User: The site on this plant peptidylprolyl isomerase poses a mixed chemical problem: aromatic side chains call for nonpolar partners, while loops rich in glycine and proline offer polar backbone groups. How does a nanobody meet both demands?

Target: MGVEKQVIRPGNGPQPRPGQKVTVHCTGYGKNGDLSQKFWSTKDPGQQPFEFTIGKGSVIKGWDEGVLGMQLGEVARLRCSPDYAYGPSGFPAWGIQPNSVLDFEIEVLSAK

Starting nanobody: EVQLVESGGGLVQAGGSLRLSCVASGIELEEHAMAWYRQPPGNERDWVATIFGNDIFYADSVKGRFTVSRDNAKNTLYLQMNSLEPEDTATYYCWDVARQIWGQGTLVTVSS

Structure prediction before any mutation:
């Protein structure tokens, strides 16, 4: 429940601290209730790495809590329960249905 | 605590325009994914548009007529509505995606 992490590539830097600006690459899966279907990626044409202030509730809970446990340079797959993702509203722009479980493959690029 | 306050609704004739505002407090709007939803009389809330980072997404029914913008200095989200039609009649709500918080809504009535 919540967010579960599977490390793909370990990092070698510190974990981010709450209040830092964290920059990540991210690919999201779970379009139309299917965890094999991508709905968005920072690596898609016209996209760029995503920056957010961690630990401030500016992003979904799965990111806020999951990325806090990741080191700089780490790549991990985060599986987020609906209440740690977009909940009952979903995210219609990306085809994310209400109460969807989502996977995010995240690479932590920097924290400052 | 986070509050979202919509304004700018009113009565307008078909073909007309309105600009809605959503003033946020307790968050920095630029760091949050935000959305506009609307609830027609007697119906459920329908997604209208979402702004996430530099990307803006629109429901098919409003593409080319509605424009989302953000003024970070005023911590305000806007919805510019042009070429209004009677089916656009609804209460319009601002939504903070990460915090899952609604504003109070502002009523738009489009007369023929």
């Amino acid at each position: 429940m919540g967010v579960e992490k599977q490390v793909i590539r370990p990092g070698n830097g510190p974990q981010p601290r709450p209040g830092q600006k964290v920059t990540v690459h991210c690919t999201g899966y779970g379009k139309n209730g299917d965890l094999s279907q991508k709905f968005w990626s920072t690596k898609d044409p016209g996209q760029q790495p995503f920056e957010f202030t961690i630990g401030k509730g500016s992003v979904i809970k799965g990111w806020d809590e999951g990325v806090l446990g990741m080191q700089l340079g780490e790549v991990a797959r985060l599986r987020c329960s609906p209440d740690y993702a977009y909940g009952p509203s979903g995210f219609p722009a990306w085809g994310i249905q209400p109460n969807s479980v989502l996977d995010f493959e995240i690479e932590v690029l920097s924290a400052k | 605590e986070v509050q979202l306050v919509e304004s700018g609704g009113g009565l307008v004739q078909a073909g007309g325009s309105l600009r809605l505002s959503c003033v946020a407090s307790g968050i920095e709007l630029e760091e949050h994914a935000m959305a506009w939803y609307r609830q027609p009389p007697g119906n459920e809330r329908d997604w209208v548009a979402t702004i996430f980072g530099n990307d803006i997404f629109y429901a098919d029914s409003v593409k080319g007529r509605f424009t989302v913008s953000r003024d970070n200095a005023k911590n305000t989200l806007y919805l510019q509505m042009n070429s209004l039609e009677p089916e656009d009649t609804a209460t319009y709500y601002c939504w903070d995606v990460a915090r899952q918080i609604w504003g109070q809504g502002t009523l738009v009535t489009v007369s023929s």

Advisor: Every structure and binding effect described here is a computational prediction, not a measurement. Numbering runs sequentially along each chain, without an antibody scheme.

The binder's Phe52 lies against target Trp40, Phe50 and Trp94, while binder Trp47, Thr50, Phe57, Trp95 and Val97 cover parts of the target stretch from Tyr86 to Ala93. Binder Glu31, Asp55 and Arg99 supply polar contacts. Each round mutates the best design so far.

User: Is D55W expected to enhance or reduce affinity?

Advisor: It is expected to reduce it, so Asp55 stays. This CDR2 aspartate hydrogen-bonds to target Gln47. Tryptophan replaces its carboxylate with a bulky double ring, and the variant has no reliably predicted pose. Losing the bond or fitting the ring could be the difficulty.

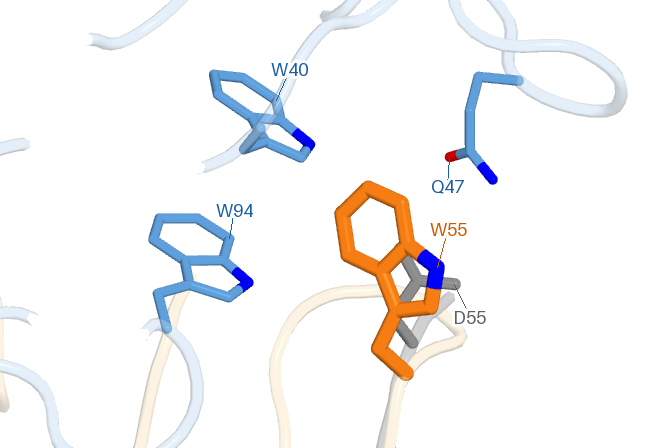
D55W with target Trp40, Gln47 and Trp94, showing the old side chain in gray, the new one in orange and target residues in blue. In every panel, a dashed line is a polar contact in that particular model; the text goes by what most predictions agree on, which may be fewer bonds.

User: Does F57R+R99Y improve complementarity at the interface?

Advisor: No, predicted binding worsens greatly, and neither mutation is kept. Binder Phe57, in CDR2, rests on target Ala93, and Arg99, in CDR3, hydrogen-bonds to the backbone of target Lys56 and Gly57. The pair puts charge at a nonpolar contact and removes it from a polar one. The variant cannot be placed with confidence, and either change could be responsible.

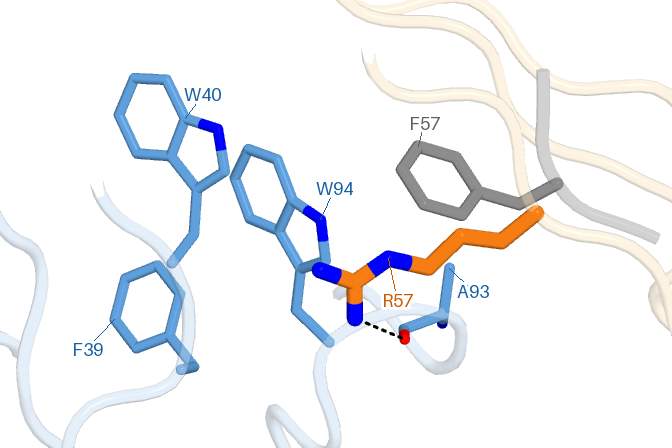
F57R with target Phe39, Trp40, Ala93 and Trp94.

User: What is your verdict on R99D: a help, a hindrance or neither?

Advisor: A large predicted hindrance, so it is dropped. Binder Arg99 donates hydrogen bonds to the target's Lys56 and Gly57 backbone, which aspartate cannot do. No dependable pose emerges, but a short, negative side chain is probably a poor partner for carbonyl oxygens.

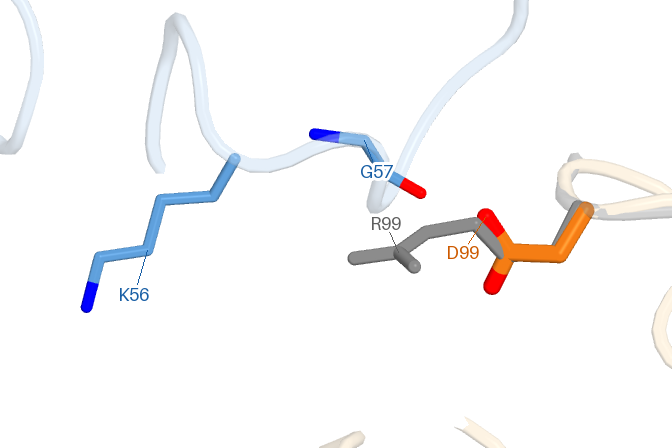
R99D laid onto the earlier design's pose, beside target Lys56 and Gly57.

User: Rank F52W+Q100Y against the best design so far: which binds more strongly?

Advisor: The starting design is predicted to be far stronger and stays. Its CDR2 Phe52 sits among three target aromatics, while CDR3 Gln100 only grazes target Ala85 through Pro88. Both replacements add bulk, so crowding is plausible, but the variant's placement is uncertain and the two effects cannot be separated.

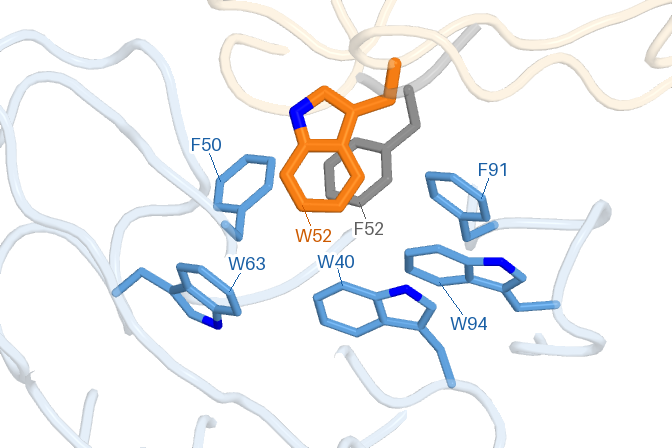
F52W laid onto the earlier pose, with target Trp40, Phe50, Trp63, Phe91 and Trp94.

User: Where does Q100W stand relative to the best design so far?

Advisor: Far behind in predicted binding, so it is discarded. Binder Gln100 has little contact to lose, which suggests that the trouble lies with tryptophan itself. Its rigid ring may fit poorly beside target Ala85 through Pro88, though there is no trustworthy pose to confirm that.

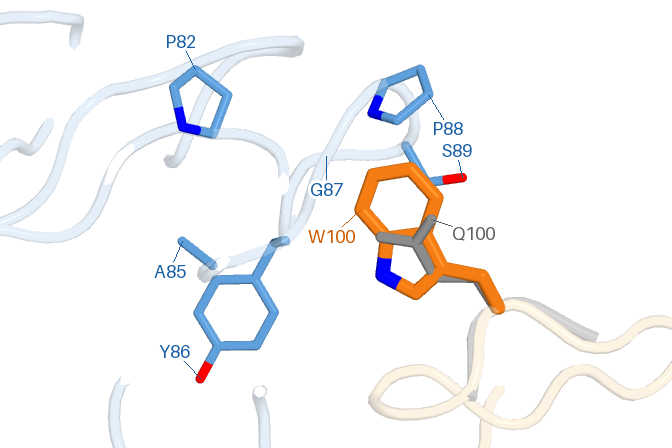
Q100W laid onto the earlier pose, with target Pro82 and Ala85 through Ser89.

User: Is F52Y+Q100N expected to raise or lower affinity?

Advisor: It is expected to lower it sharply, and the starting design stays. Tyrosine adds a hydroxyl where binder Phe52 meets the target's aromatic cluster, and asparagine shortens the lightly engaged Gln100. Burying an unpaired hydroxyl could be costly, but the new contacts are unresolved and neither mutation is isolated.

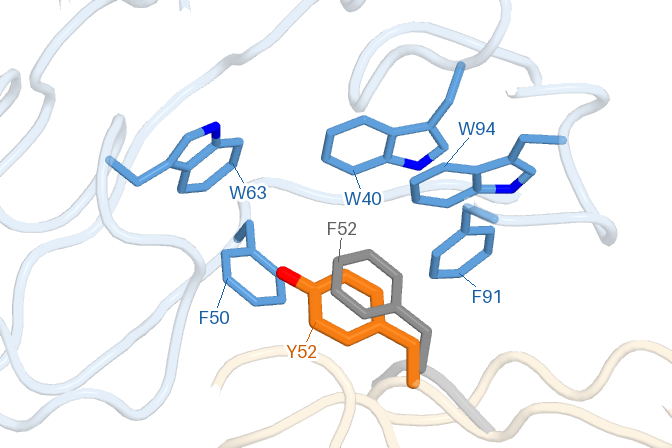
F52Y laid onto the earlier pose, with target Trp40, Phe50, Trp63, Phe91 and Trp94.

User: Does Q100R make the interface more complementary?

Advisor: Yes, predicted binding improves, and this becomes the best design so far. Where glutamine only brushed the surface, binder Arg100 hydrogen-bonds to the backbone of target Pro82, Asp83 and Ala85 and forms a salt bridge with Asp83. Its reach, positive charge and multiple donors appear to suit this short helix. Binder Arg99 stops packing against target Gly57, apparently an affordable loss.

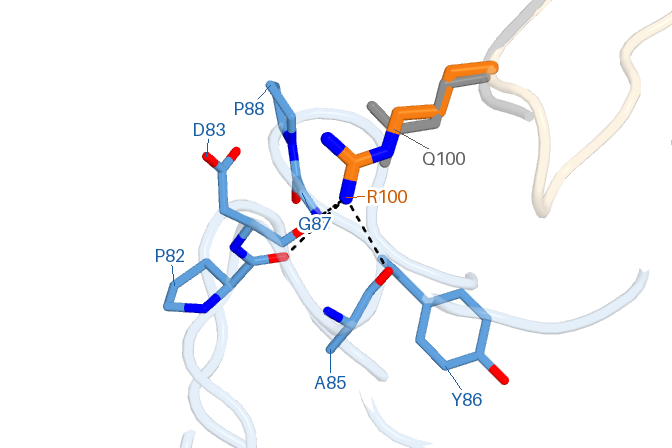
Q100R with target Pro82, Asp83 and Ala85 through Pro88.

User: Is F52V a help, a hindrance or neither?

Advisor: A major hindrance in the predictions, so Phe52 stays. Valine keeps this binder position nonpolar, but it is short and branches close to the backbone. It probably cannot reach target Phe50 and Trp94 as the ring does, although its own contacts remain uncertain.

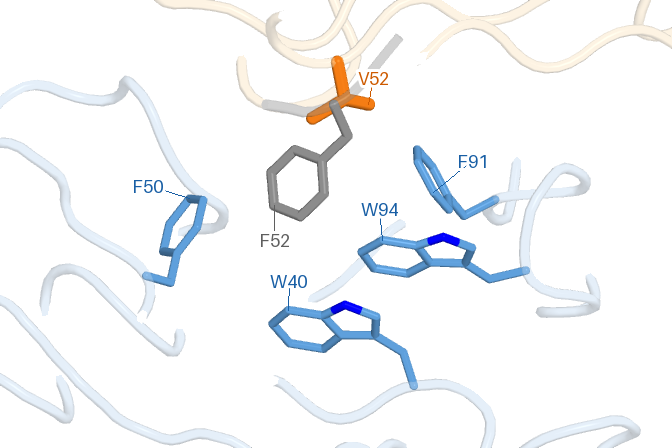
F52V with target Trp40, Phe50, Phe91 and Trp94.

User: Which binds more strongly, F52L+R99E or the best design so far?

Advisor: The best design so far, by a wide computed margin, so neither mutation is kept. Leucine removes the ring facing the target's aromatics, and glutamate removes the donors facing target Lys56 and Gly57. No convincing pose results. The R99D round makes the acid a suspect, but leucine's own effect is unknown.

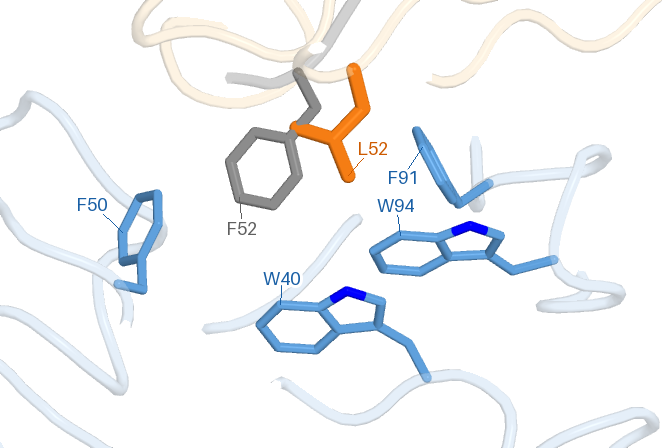
F52L with target Trp40, Phe50, Phe91 and Trp94.

User: Where does D55Y stand against the best design so far?

Advisor: About level in predicted binding, so Asp55 is retained. Binder Tyr55 keeps a hydrogen bond to target Gln47, adds one to Trp40 and packs against both. Elsewhere, binder Arg99 regains its packing on target Gly57, while binder Trp95 loses contact with target Ser89. These changes may offset each other, and extra contacts alone do not guarantee a better design. Tyrosine's hydroxyl may explain why it is tolerated where tryptophan is not.

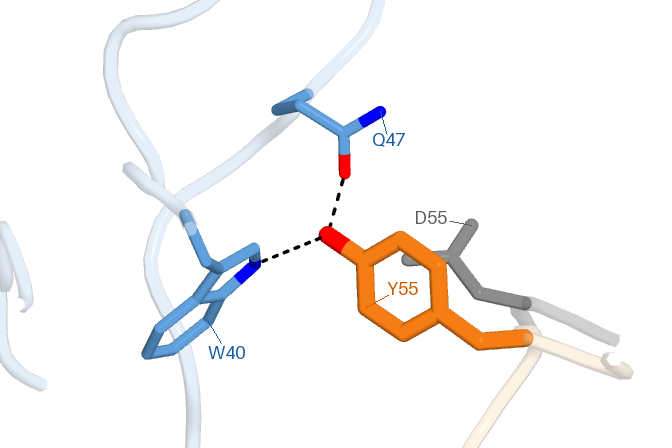
D55Y with target Trp40 and Gln47.

User: Is E31K+F52Y expected to enhance or reduce affinity?

Advisor: It is expected to reduce it greatly, and both are dropped. Binder Glu31, in CDR1, hydrogen-bonds to target Thr53, and in the starting design it also pairs with target Lys21. A lysine there could be repelled, while Tyr52 again brings a hydroxyl toward the target's aromatics. Without a settled pose or single mutations, neither explanation is established.

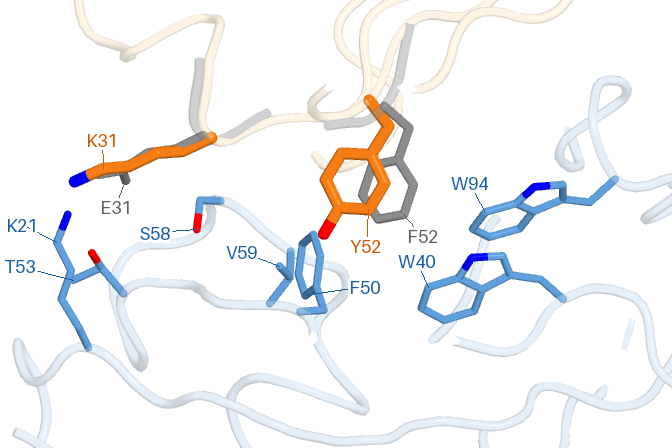
E31K+F52Y laid onto the earlier pose, with target residues including Lys21, Trp40, Phe50, Thr53 and Trp94.

User: Does R99K improve the match with the target?

Advisor: Yes, modelled binding improves, and R99K joins Q100R in the best design so far. Arginine hydrogen-bonds to the backbone of both target Lys56 and Gly57, whereas lysine bonds to Lys56 and lies against Gly57. The slimmer cation may fit this loop more comfortably, but the contacts do not clearly explain the gain.

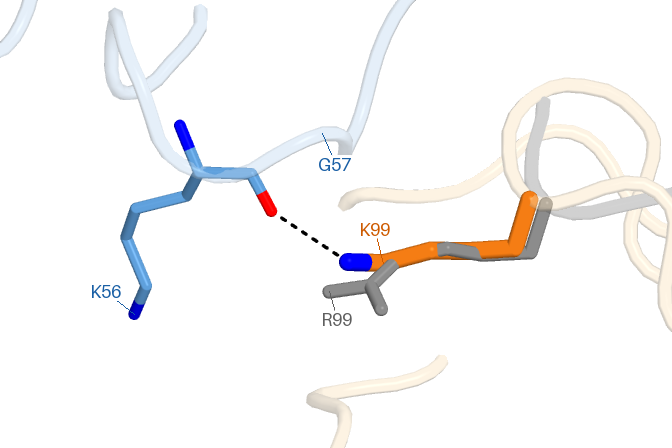
R99K with target Lys56 and Gly57.

User: What is the verdict on A98I: help, hindrance or neither?

Advisor: A severe predicted hindrance, so Ala98 stays. This CDR3 alanine sets its methyl group against target Val59. The variant's binding geometry is unclear, but a likely reading is that the target loop comes too close to admit a larger, branched side chain.

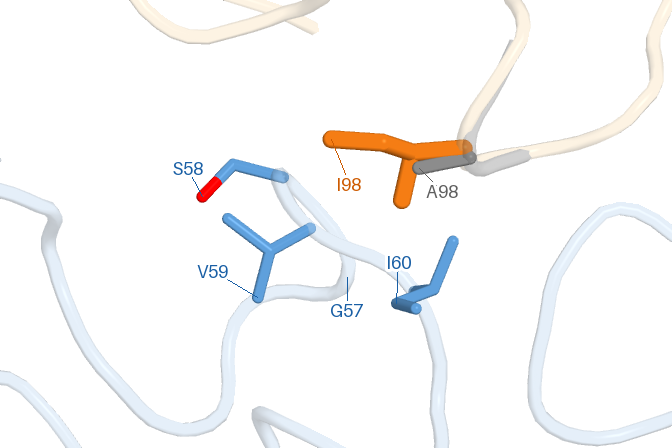
A98I laid onto the earlier pose, with target Gly57, Ser58, Val59 and Ile60.

User: Rank F52L+G53K against the best design so far.

Advisor: The variant is predicted to bind far more strongly, and both CDR2 mutations carry forward. Binder Leu52 keeps phenylalanine's contacts with target Phe50 and Trp94. Binder Gly53 has no steady contact, but Lys53 lies against target Phe50 and hydrogen-bonds to the backbone of target Glu51. Binder Glu31 also regains its salt bridge with target Lys21. Lysine's hydrocarbon stem and polar tip plausibly suit this strand, but the credit belongs to the pair.

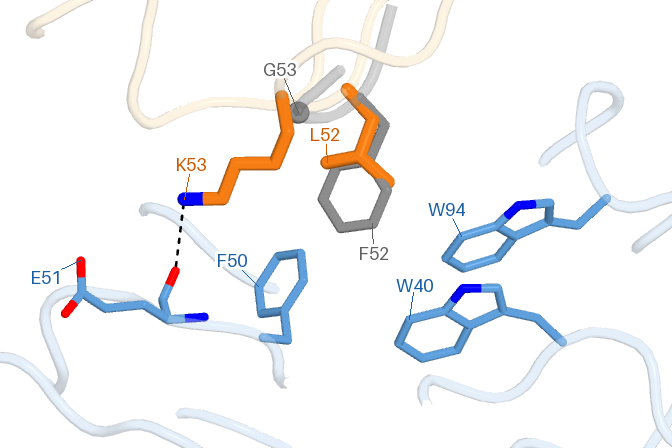
F52L+G53K with target Trp40, Phe50, Glu51 and Trp94.

User: Where does V97A+R100Y stand relative to that design?

Advisor: Far behind in predicted binding, so neither is kept. In CDR3, Val97 nestles against target Tyr86 and Phe91, and Arg100 bonds to the backbone of target Pro82, Asp83 and Ala85. Alanine offers less nonpolar surface, and tyrosine lacks arginine's charge and array of donors. Either loss could matter, and the variant has no reliable pose.

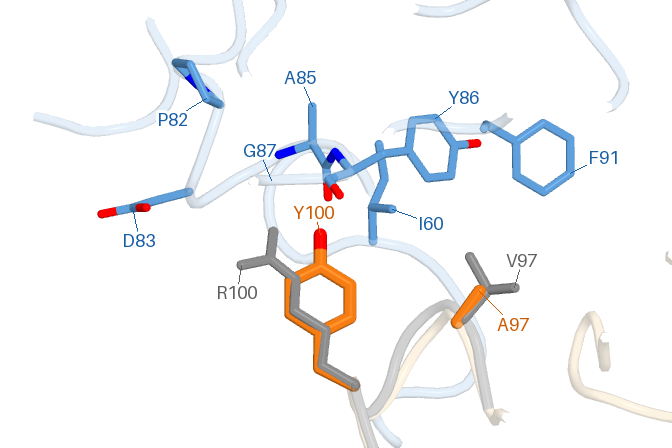
V97A+R100Y laid onto the earlier pose, with target residues including Pro82, Asp83, Ala85, Tyr86 and Phe91.

User: Is L52G expected to strengthen or weaken binding?

Advisor: It is expected to weaken it greatly, so Leu52 stays. Glycine removes the binder side chain that touches target Phe50 and Trp94. The resulting pose is uncertain, but lost nonpolar packing would agree with the valine result, and CDR2 may also become more flexible.

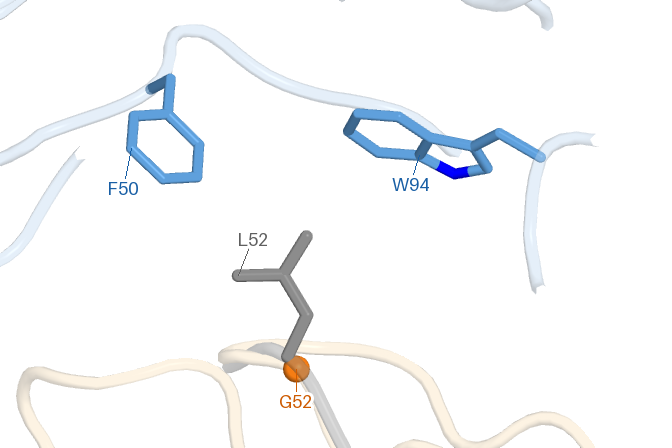
L52G laid onto the earlier pose, with target Phe50 and Trp94.

User: Does F57I improve complementarity?

Advisor: No, computed binding becomes much worse, and Phe57 stays. This binder ring now rests against target Ala93 and Trp94, while the isoleucine variant cannot be positioned reliably. Both side chains are nonpolar, so the ring's flat shape or longer reach probably matters.

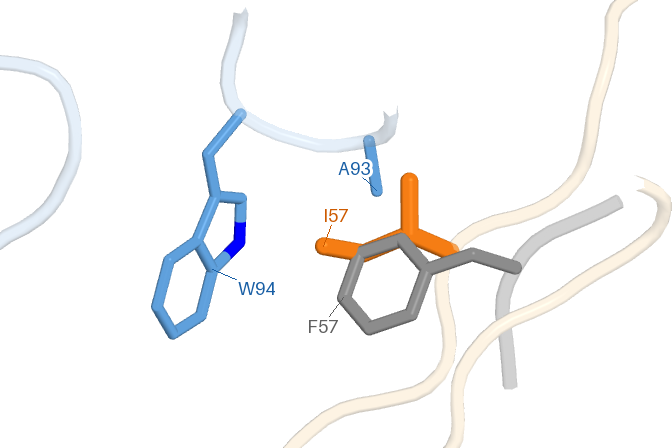
F57I with target Ala93 and Trp94.

User: Which design is best overall?

Advisor: The one carrying F52L+G53K+R99K+Q100R. It is predicted to bind far better than the start, with a confidently modelled interface.

Final nanobody: EVQLVESGGGLVQAGGSLRLSCVASGIELEEHAMAWYRQPPGNERDWVATILKNDIFYADSVKGRFTVSRDNAKNTLYLQMNSLEPEDTATYYCWDVAKRIWGQGTLVTVSS

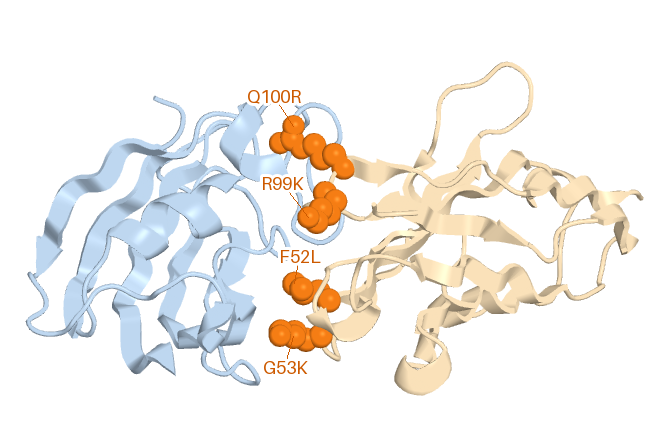
The whole final complex, with the target in pale blue, the binder in pale orange and side chains that differ from the start as orange spheres.

User: What does this target want from a binder?

Advisor: The predictions favor well-fitted nonpolar contacts together with long, positive side chains that hydrogen-bond to the target's backbone. Binder Lys53 reaches target Glu51, binder Lys99 reaches target Lys56, and binder Arg100 reaches target Pro82, Asp83 and Ala85.

For packing, they favor a substantial hydrophobe at binder position 52 against target Phe50 and Trp94, with leucine alongside Lys53 the best combination tried. They also favor phenylalanine at binder position 57 and a small alanine at 98. Binder Val97 against target Tyr86 and Phe91, and binder Glu31 opposite target Lys21, look worth keeping, though neither is mutated alone. Binder His32, Trp47, Thr50 and Trp95 add contacts whose importance is untested, and position 55 accepts aspartate or tyrosine.

On the binder, the predictions argue against shrinking 52 to valine or glycine, placing isoleucine at 57 or 98, putting an acid at 99, and introducing tryptophan at 55 or 100.